Designing a minibinder for glucosamine 6-phosphate N-acetyltransferase

The starting design is a 94-residue minibinder modelled against a eukaryotic glucosamine 6-phosphate N-acetyltransferase. All structures and outcomes here are a computer model's predictions, not laboratory measurements.

Target sequence: MSKRSDTYKVAVIEDLDKRQIIATATLVVELKFIRGCAKCGHIEDVVVDSTYRGLRLGLRVIEALMAAAQELGCYKVILDCSEDNVPFYEKCGLTRKEVQMVKYL

Starting binder sequence: KILLLVIFHVKAEGEDVDDEDEPKLLKVFKEKPKFYFKNGFPPDDDDEESSSVLKLLLSFFKSAAESKGFSFSVTYYRFEIDDDDDDDDDDDDN

The binder's first strand runs alongside a target strand, with binder Leu4, Val6, Phe8 and Val10 making backbone hydrogen bonds to target Glu14, Val12, Val10 and Tyr8, respectively. Between them, binder Leu5 rests on target Ile13, Ile7 on target Ala11, and His9 on target Lys9. The binder's second helix and second strand add nonpolar contacts. Every mutation below is in the binder, and each mutant is compared with the current lead, initially this design.

1. What does D18V, in the loop after the first strand, do? Prediction: Predicted binding is unchanged. The pose shifts, but neither aspartate nor valine keeps a steady hold on the target, so the lost charge has no evident partner. The starting design remains the current lead.

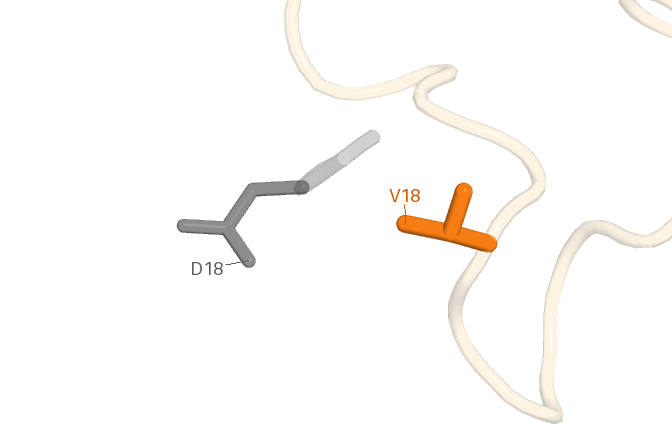
D18V with the old binder overlaid on the new pose and no target residue near enough to draw; in these close-ups, old side chains are gray, new ones orange and target residues blue. Throughout, dashed lines are the polar contacts of just the one model drawn; the discussion ignores those that don't recur across predictions.

2. How does D90H, in the acidic tail, compare? Prediction: The mutant ranks about level and is not kept. Again the pose moves, while neither the old nor the new side chain settles against the target.

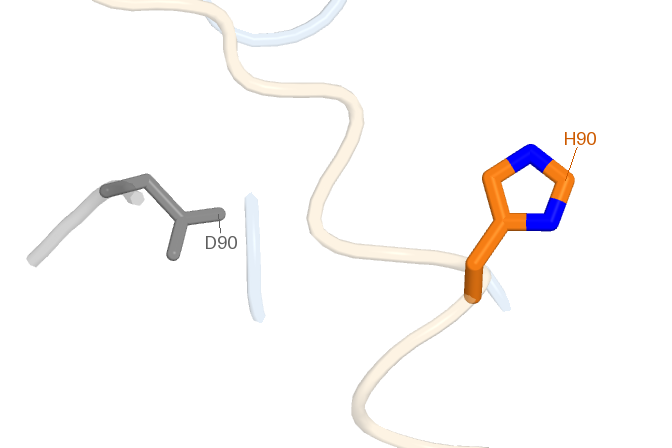
D90H with the old binder overlaid on the new pose and no target residue within drawing range.

3. What follows from I7V/S50D, in the first strand and a loop? Prediction: It ranks lower and is dropped. Binder Ile7 had rested on target Ala11, and binder Ser50 had grazed target Arg19, but the mutant has no reliable pose. Shortening the strand side chain may weaken packing, although the new loop charge could also be responsible.

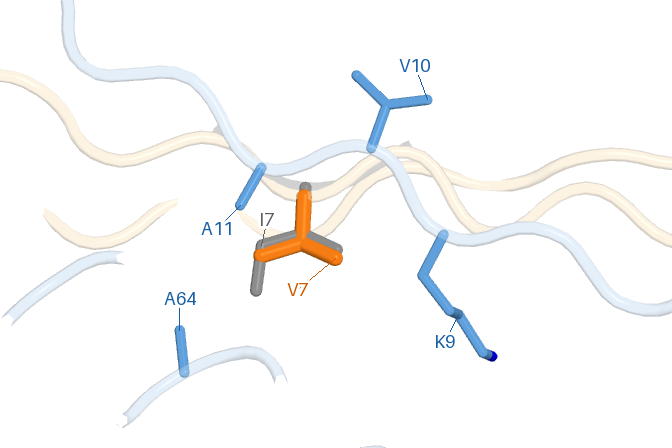
I7V beside target Lys9, Val10, Ala11 and Ala64.

4. What is the effect of P23K, in the first helix? Prediction: Predicted binding is improved, and this becomes the current lead. Neither residue contacts the target steadily. Elsewhere, binder Ile7 now meets target Lys9, and binder Glu22 hydrogen-bonds to target Tyr8, though it also approaches the like-charged target Asp6. Proline lacks the backbone NH used in helical hydrogen bonds, so replacing it may help the helix settle.

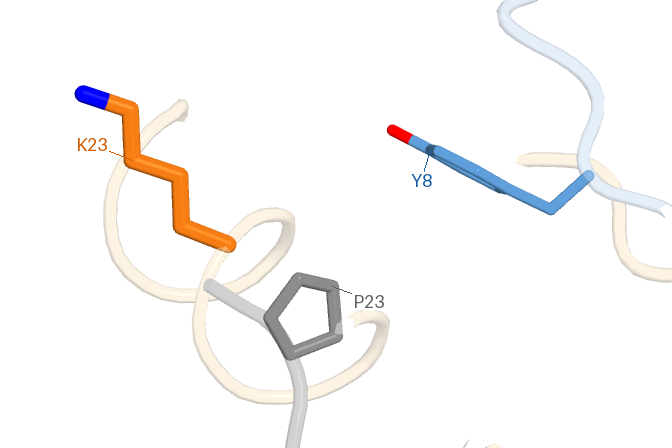
P23K near target Tyr8.

5. Does the loop mutation D44V alter the ranking? Prediction: The ranking holds steady, and the mutation is left behind. Position 44 has no lasting target contact either way, and a new contact between binder Asp89 and target Gly54 brings no evident benefit.

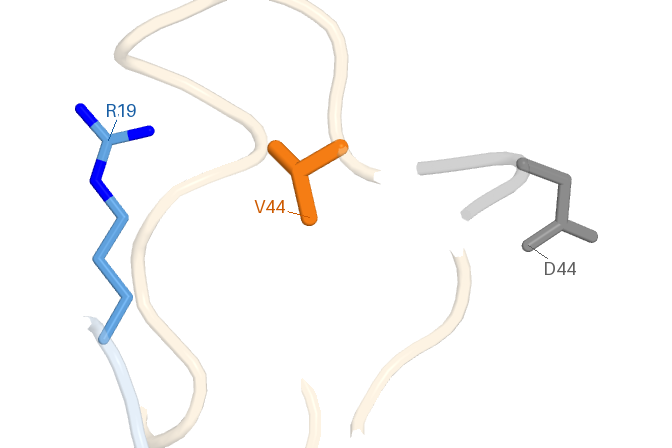
D44V near target Arg19, with the old binder overlaid on the new pose.

6. How does L5W/F37M, in the first strand and first helix, fare? Prediction: Predicted binding is greatly reduced, so the current lead stays. Binder Leu5 had packed against target Ile13, and binder Phe37 against target Ile21, Ile22, Val47, Val48 and Asp49. The mutant cannot be placed with confidence. Tryptophan may be too bulky, or flexible methionine may cover that largely nonpolar patch less well than a ring; the pair cannot distinguish these explanations.

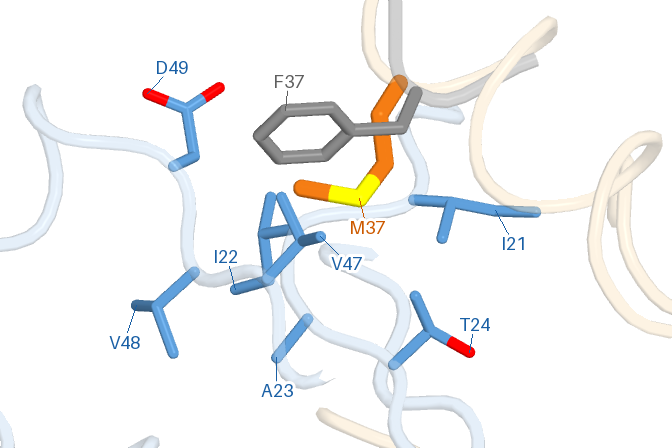
F37M with target Ile21, Ile22, Ala23, Thr24, Val47, Val48 and Asp49.

7. What happens with G40S, in the loop after the first helix? Prediction: Predicted binding stays much the same, and glycine is retained. Neither residue engages the target. Binder Pro43 gains contact with target Arg19, while binder Leu54 loses a backbone hydrogen bond to target Glu14.

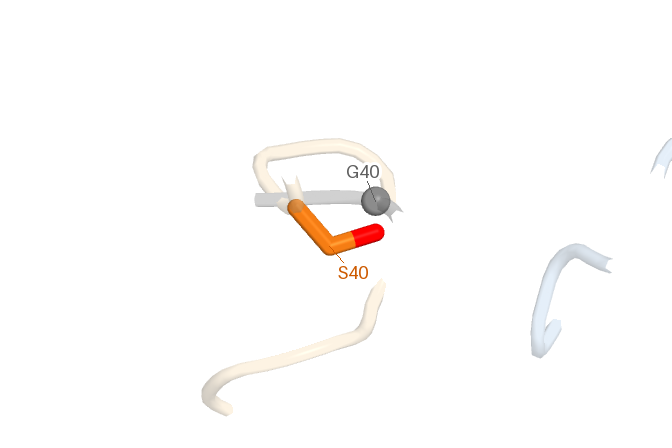
G40S, with no target residue close enough to show.

8. Where does A12G/S52A, in the first strand and a loop, rank? Prediction: It falls below the current lead and is discarded. Binder Gly12 preserves the backbone bond to target Asp6, but Ala52 lacks serine's faint contacts with target Glu14 and Leu16. The pose shifts: binder Ile7 leaves target Lys9, and binder Lys30 loses its packing on target Thr26 and salt bridge to target Glu44. Glycine may loosen the strand, though its effect is not isolated.

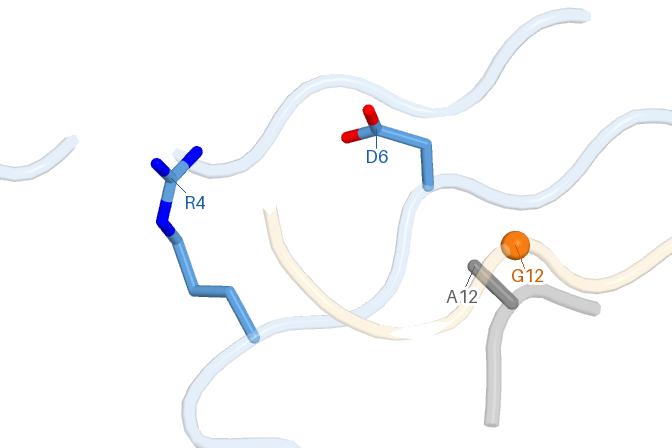
A12G beside target Arg4 and Asp6.

9. What does H9A, in the first strand, do? Prediction: This mutant ranks far lower and is not kept. Binder His9 both packed against and hydrogen-bonded to target Lys9. Alanine has neither the ring nor its polar atoms, and no dependable pose emerges, suggesting that histidine helps position the strand.

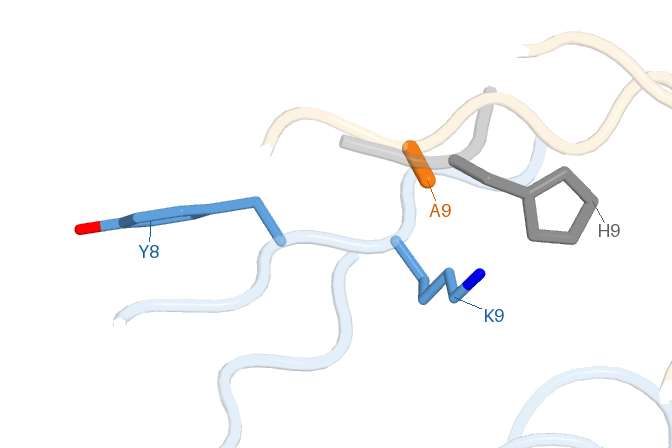
H9A beside target Tyr8 and Lys9.

10. How does the loop mutation S52N compare? Prediction: Predicted binding is unchanged, so serine stays. Asparagine gives up the light contacts with target Glu14 and Leu16. They therefore seem dispensable, which hints that their loss alone does not explain mutant 8.

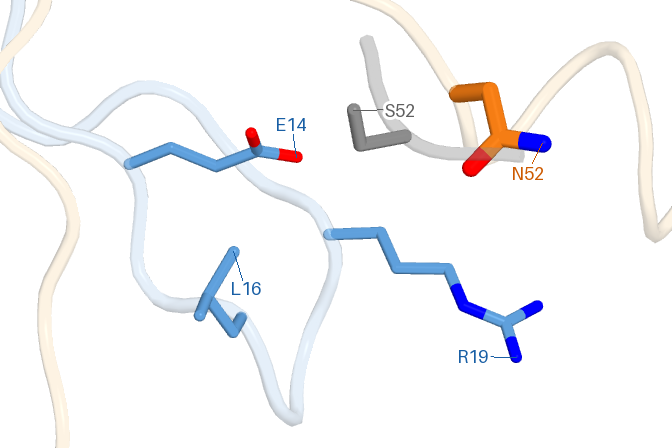
S52N near target Glu14, Leu16 and Arg19.

11. What comes of L5Y/D19P, in the first strand and first helix? Prediction: Predicted binding is sharply reduced, and the pair is dropped. Binder Leu5 had lain against target Ile13, whereas binder Asp19 had no steady partner. The mutant's placement is uncertain. As in mutant 6, an aromatic ring may fit poorly at position 5, but proline could also disturb the helix.

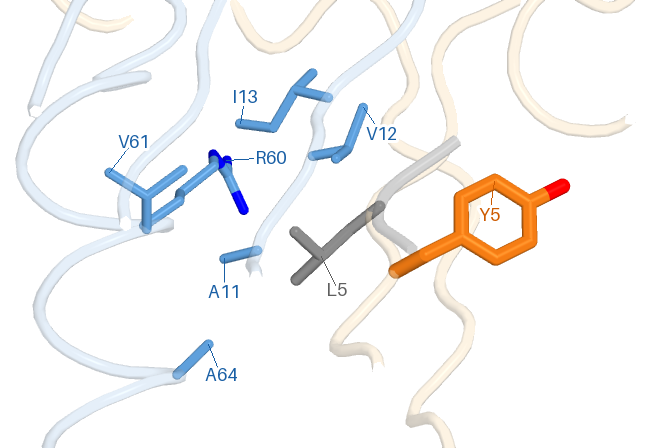
L5Y with target Ala11, Val12, Ile13, Arg60, Val61 and Ala64.

12. How does H9Y/K11S, both in the first strand, fare? Prediction: It ranks far lower, leaving the current lead in place. Binder His9 had bonded to target Lys9, and binder Lys11 had brushed target Ser5, Asp6 and Thr7; now there is no trustworthy pose. Together with H9A, this suggests that histidine's particular size and bonding geometry matter, though K11S may contribute.

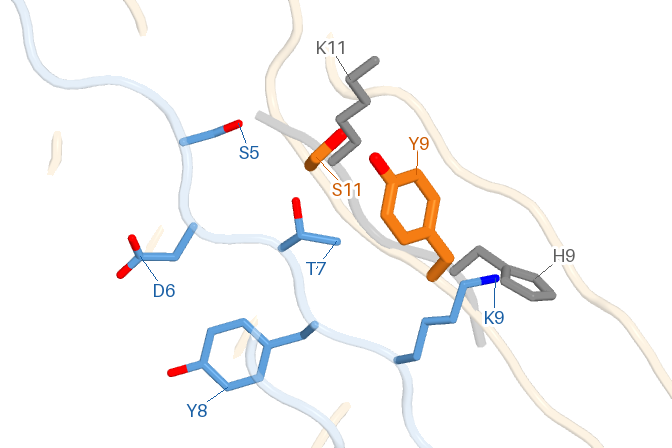
H9Y/K11S alongside target Ser5, Asp6, Thr7, Tyr8 and Lys9.

13. What is the effect of L26Q, in the first helix? Prediction: Predicted binding is reduced, and leucine is retained. Binder Leu26 had nestled against target Tyr8 and Val28, while glutamine finds no steady contact, probably because its polar amide suits that surface poorly. As the pose shifts, binder Leu5 parts from target Ile13, and binder Glu22 from target Tyr8 and Asp6.

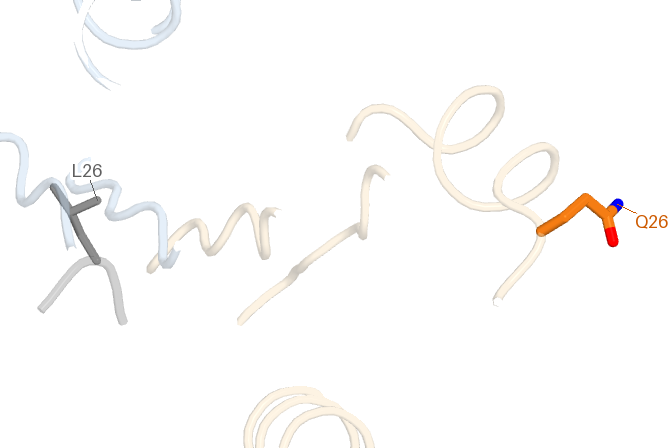
L26Q with the old binder overlaid on the new pose and no target residue near enough to draw.

14. Where does V6A, in the first strand, rank? Prediction: It ranks higher and becomes the current lead, carrying P23K along. Alanine keeps the backbone bond to target Val12 but gives up the side-chain packing there. Binder Val53 gains contact with target Glu14, and binder Ile7 leaves target Lys9. A smaller side chain may let neighbors settle, though the contacts do not clearly explain the gain.

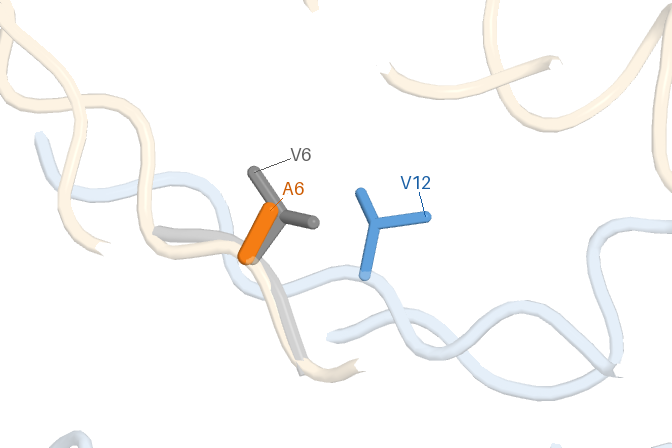
V6A beside target Val12.

15. What does V10A, further along that strand, do? Prediction: Predicted binding is improved, and V10A joins the current lead. The backbone bond to target Tyr8 survives without valine's packing. Binder Phe29 now meets that tyrosine, binder Leu26 meets target Val28, and binder Ile7 regains target Lys9. Binder Lys1 loses packing on target Asp15, and binder Glu22 its bond to target Tyr8. Alanine plausibly makes room for the first helix.

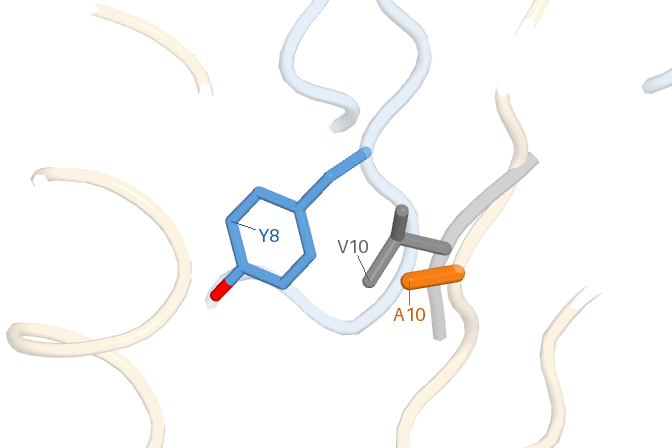
V10A beside target Tyr8.

16. How does L5R, in the first strand, compare? Prediction: Predicted binding drops steeply, and the mutant is set aside. Binder Leu5 had packed against target Ala11 and Ile13; with arginine, no convincing pose forms. A long, charged side chain seems ill suited to this nonpolar spot. Along with the tryptophan and tyrosine mutants, this points to a preference for a moderately sized aliphatic residue.

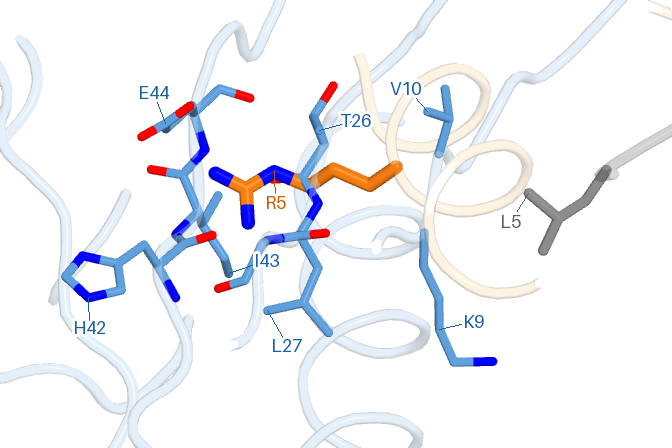
L5R with the mutant overlaid on the earlier design's pose, showing target Lys9, Val10, Thr26, Leu27, Val28, His42, Ile43 and Glu44.

17. What follows from A64L/D91V, in the second helix and the tail? Prediction: The pair ranks higher and enters the current lead. Binder position 64 makes no steady target contact either way, and Val91, unlike aspartate, just reaches target Phe88. Binder Ile2 gains a backbone bond to target Leu16, and binder Lys1 meets target Tyr52 while nearing the like-charged target Lys18. At the strand's other end, binder Ala10 and Ala12 lose backbone pairing with target Tyr8 and Asp6. The gain may be indirect, and neither mutation can be credited alone.

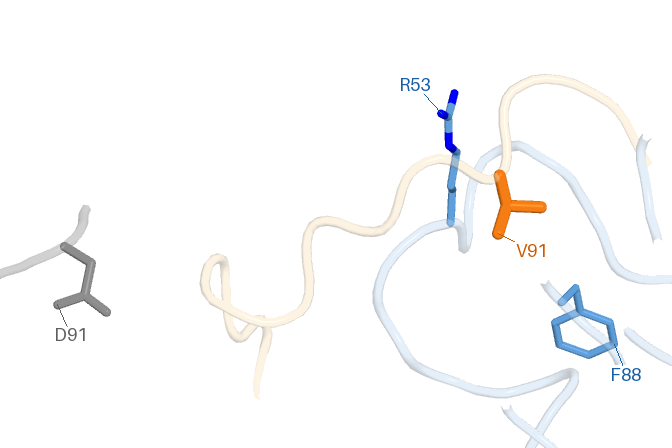
D91V near target Arg53 and Phe88, with the old binder overlaid on the new pose.

18. How does I2R/V53A, in the first strand and second helix, fare? Prediction: It ranks far lower and is not kept. Binder Arg2 retains the backbone bond to target Leu16, packs against it and adds a salt bridge to target Asp17. Binder Ala53 still contacts target Glu14 but trades target Arg19 for Ile21. Elsewhere, binder His9 loses packing on target Tyr8, and binder Glu22 nears the like-charged target Asp6. These changes do not readily account for so large a fall.

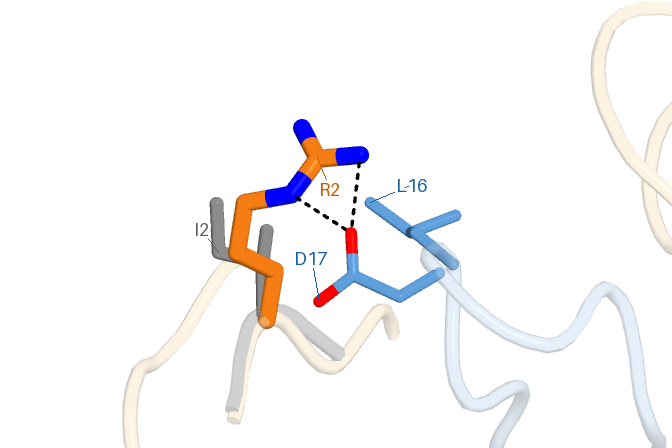
I2R beside target Leu16 and Asp17.

The best design overall is mutant 17, carrying V6A/V10A/P23K/A64L/D91V. It ranks far above the start, and its interface is predicted with confidence.

Final binder sequence: KILLLAIFHAKAEGEDVDDEDEKKLLKVFKEKPKFYFKNGFPPDDDDEESSSVLKLLLSFFKSLAESKGFSFSVTYYRFEIDDDDDDDDDVDDN

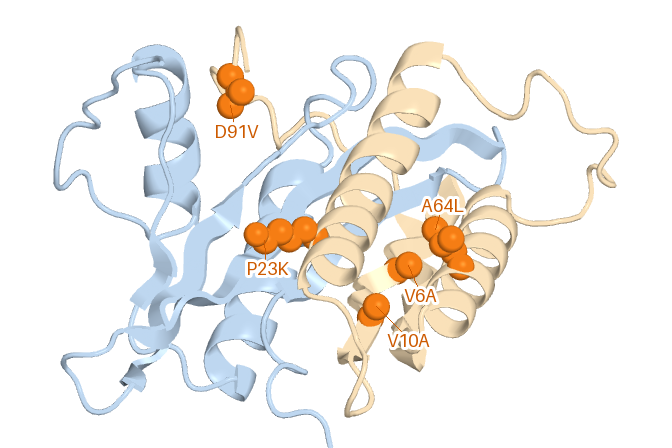
The final complex, with the target pale blue, the binder pale orange and side chains that differ from the start as orange spheres.

The predictions favor a binder strand paired along target Tyr8 to Leu16. Within it, they favor leucine at binder position 5 against target Ile13, histidine at 9 against target Lys9, and small alanines at 6 and 10. In the first helix, lysine is preferred to proline at 23, and nonpolar leucine at 26 suits target Tyr8. The final model also places binder Phe37 on the patch around target Ile21 and Val47, and binder Lys30 and Lys34 against the acidic target Glu44 and Asp45 pair, though none was tested alone.

The predictions disfavor arginine at binder position 5, alanine at 9 and glutamine at 26. Aromatic replacements at 5 or 9 also look risky, on the evidence of paired mutants. Single changes in peripheral loops make little difference, and a new salt bridge does not guarantee better predicted binding.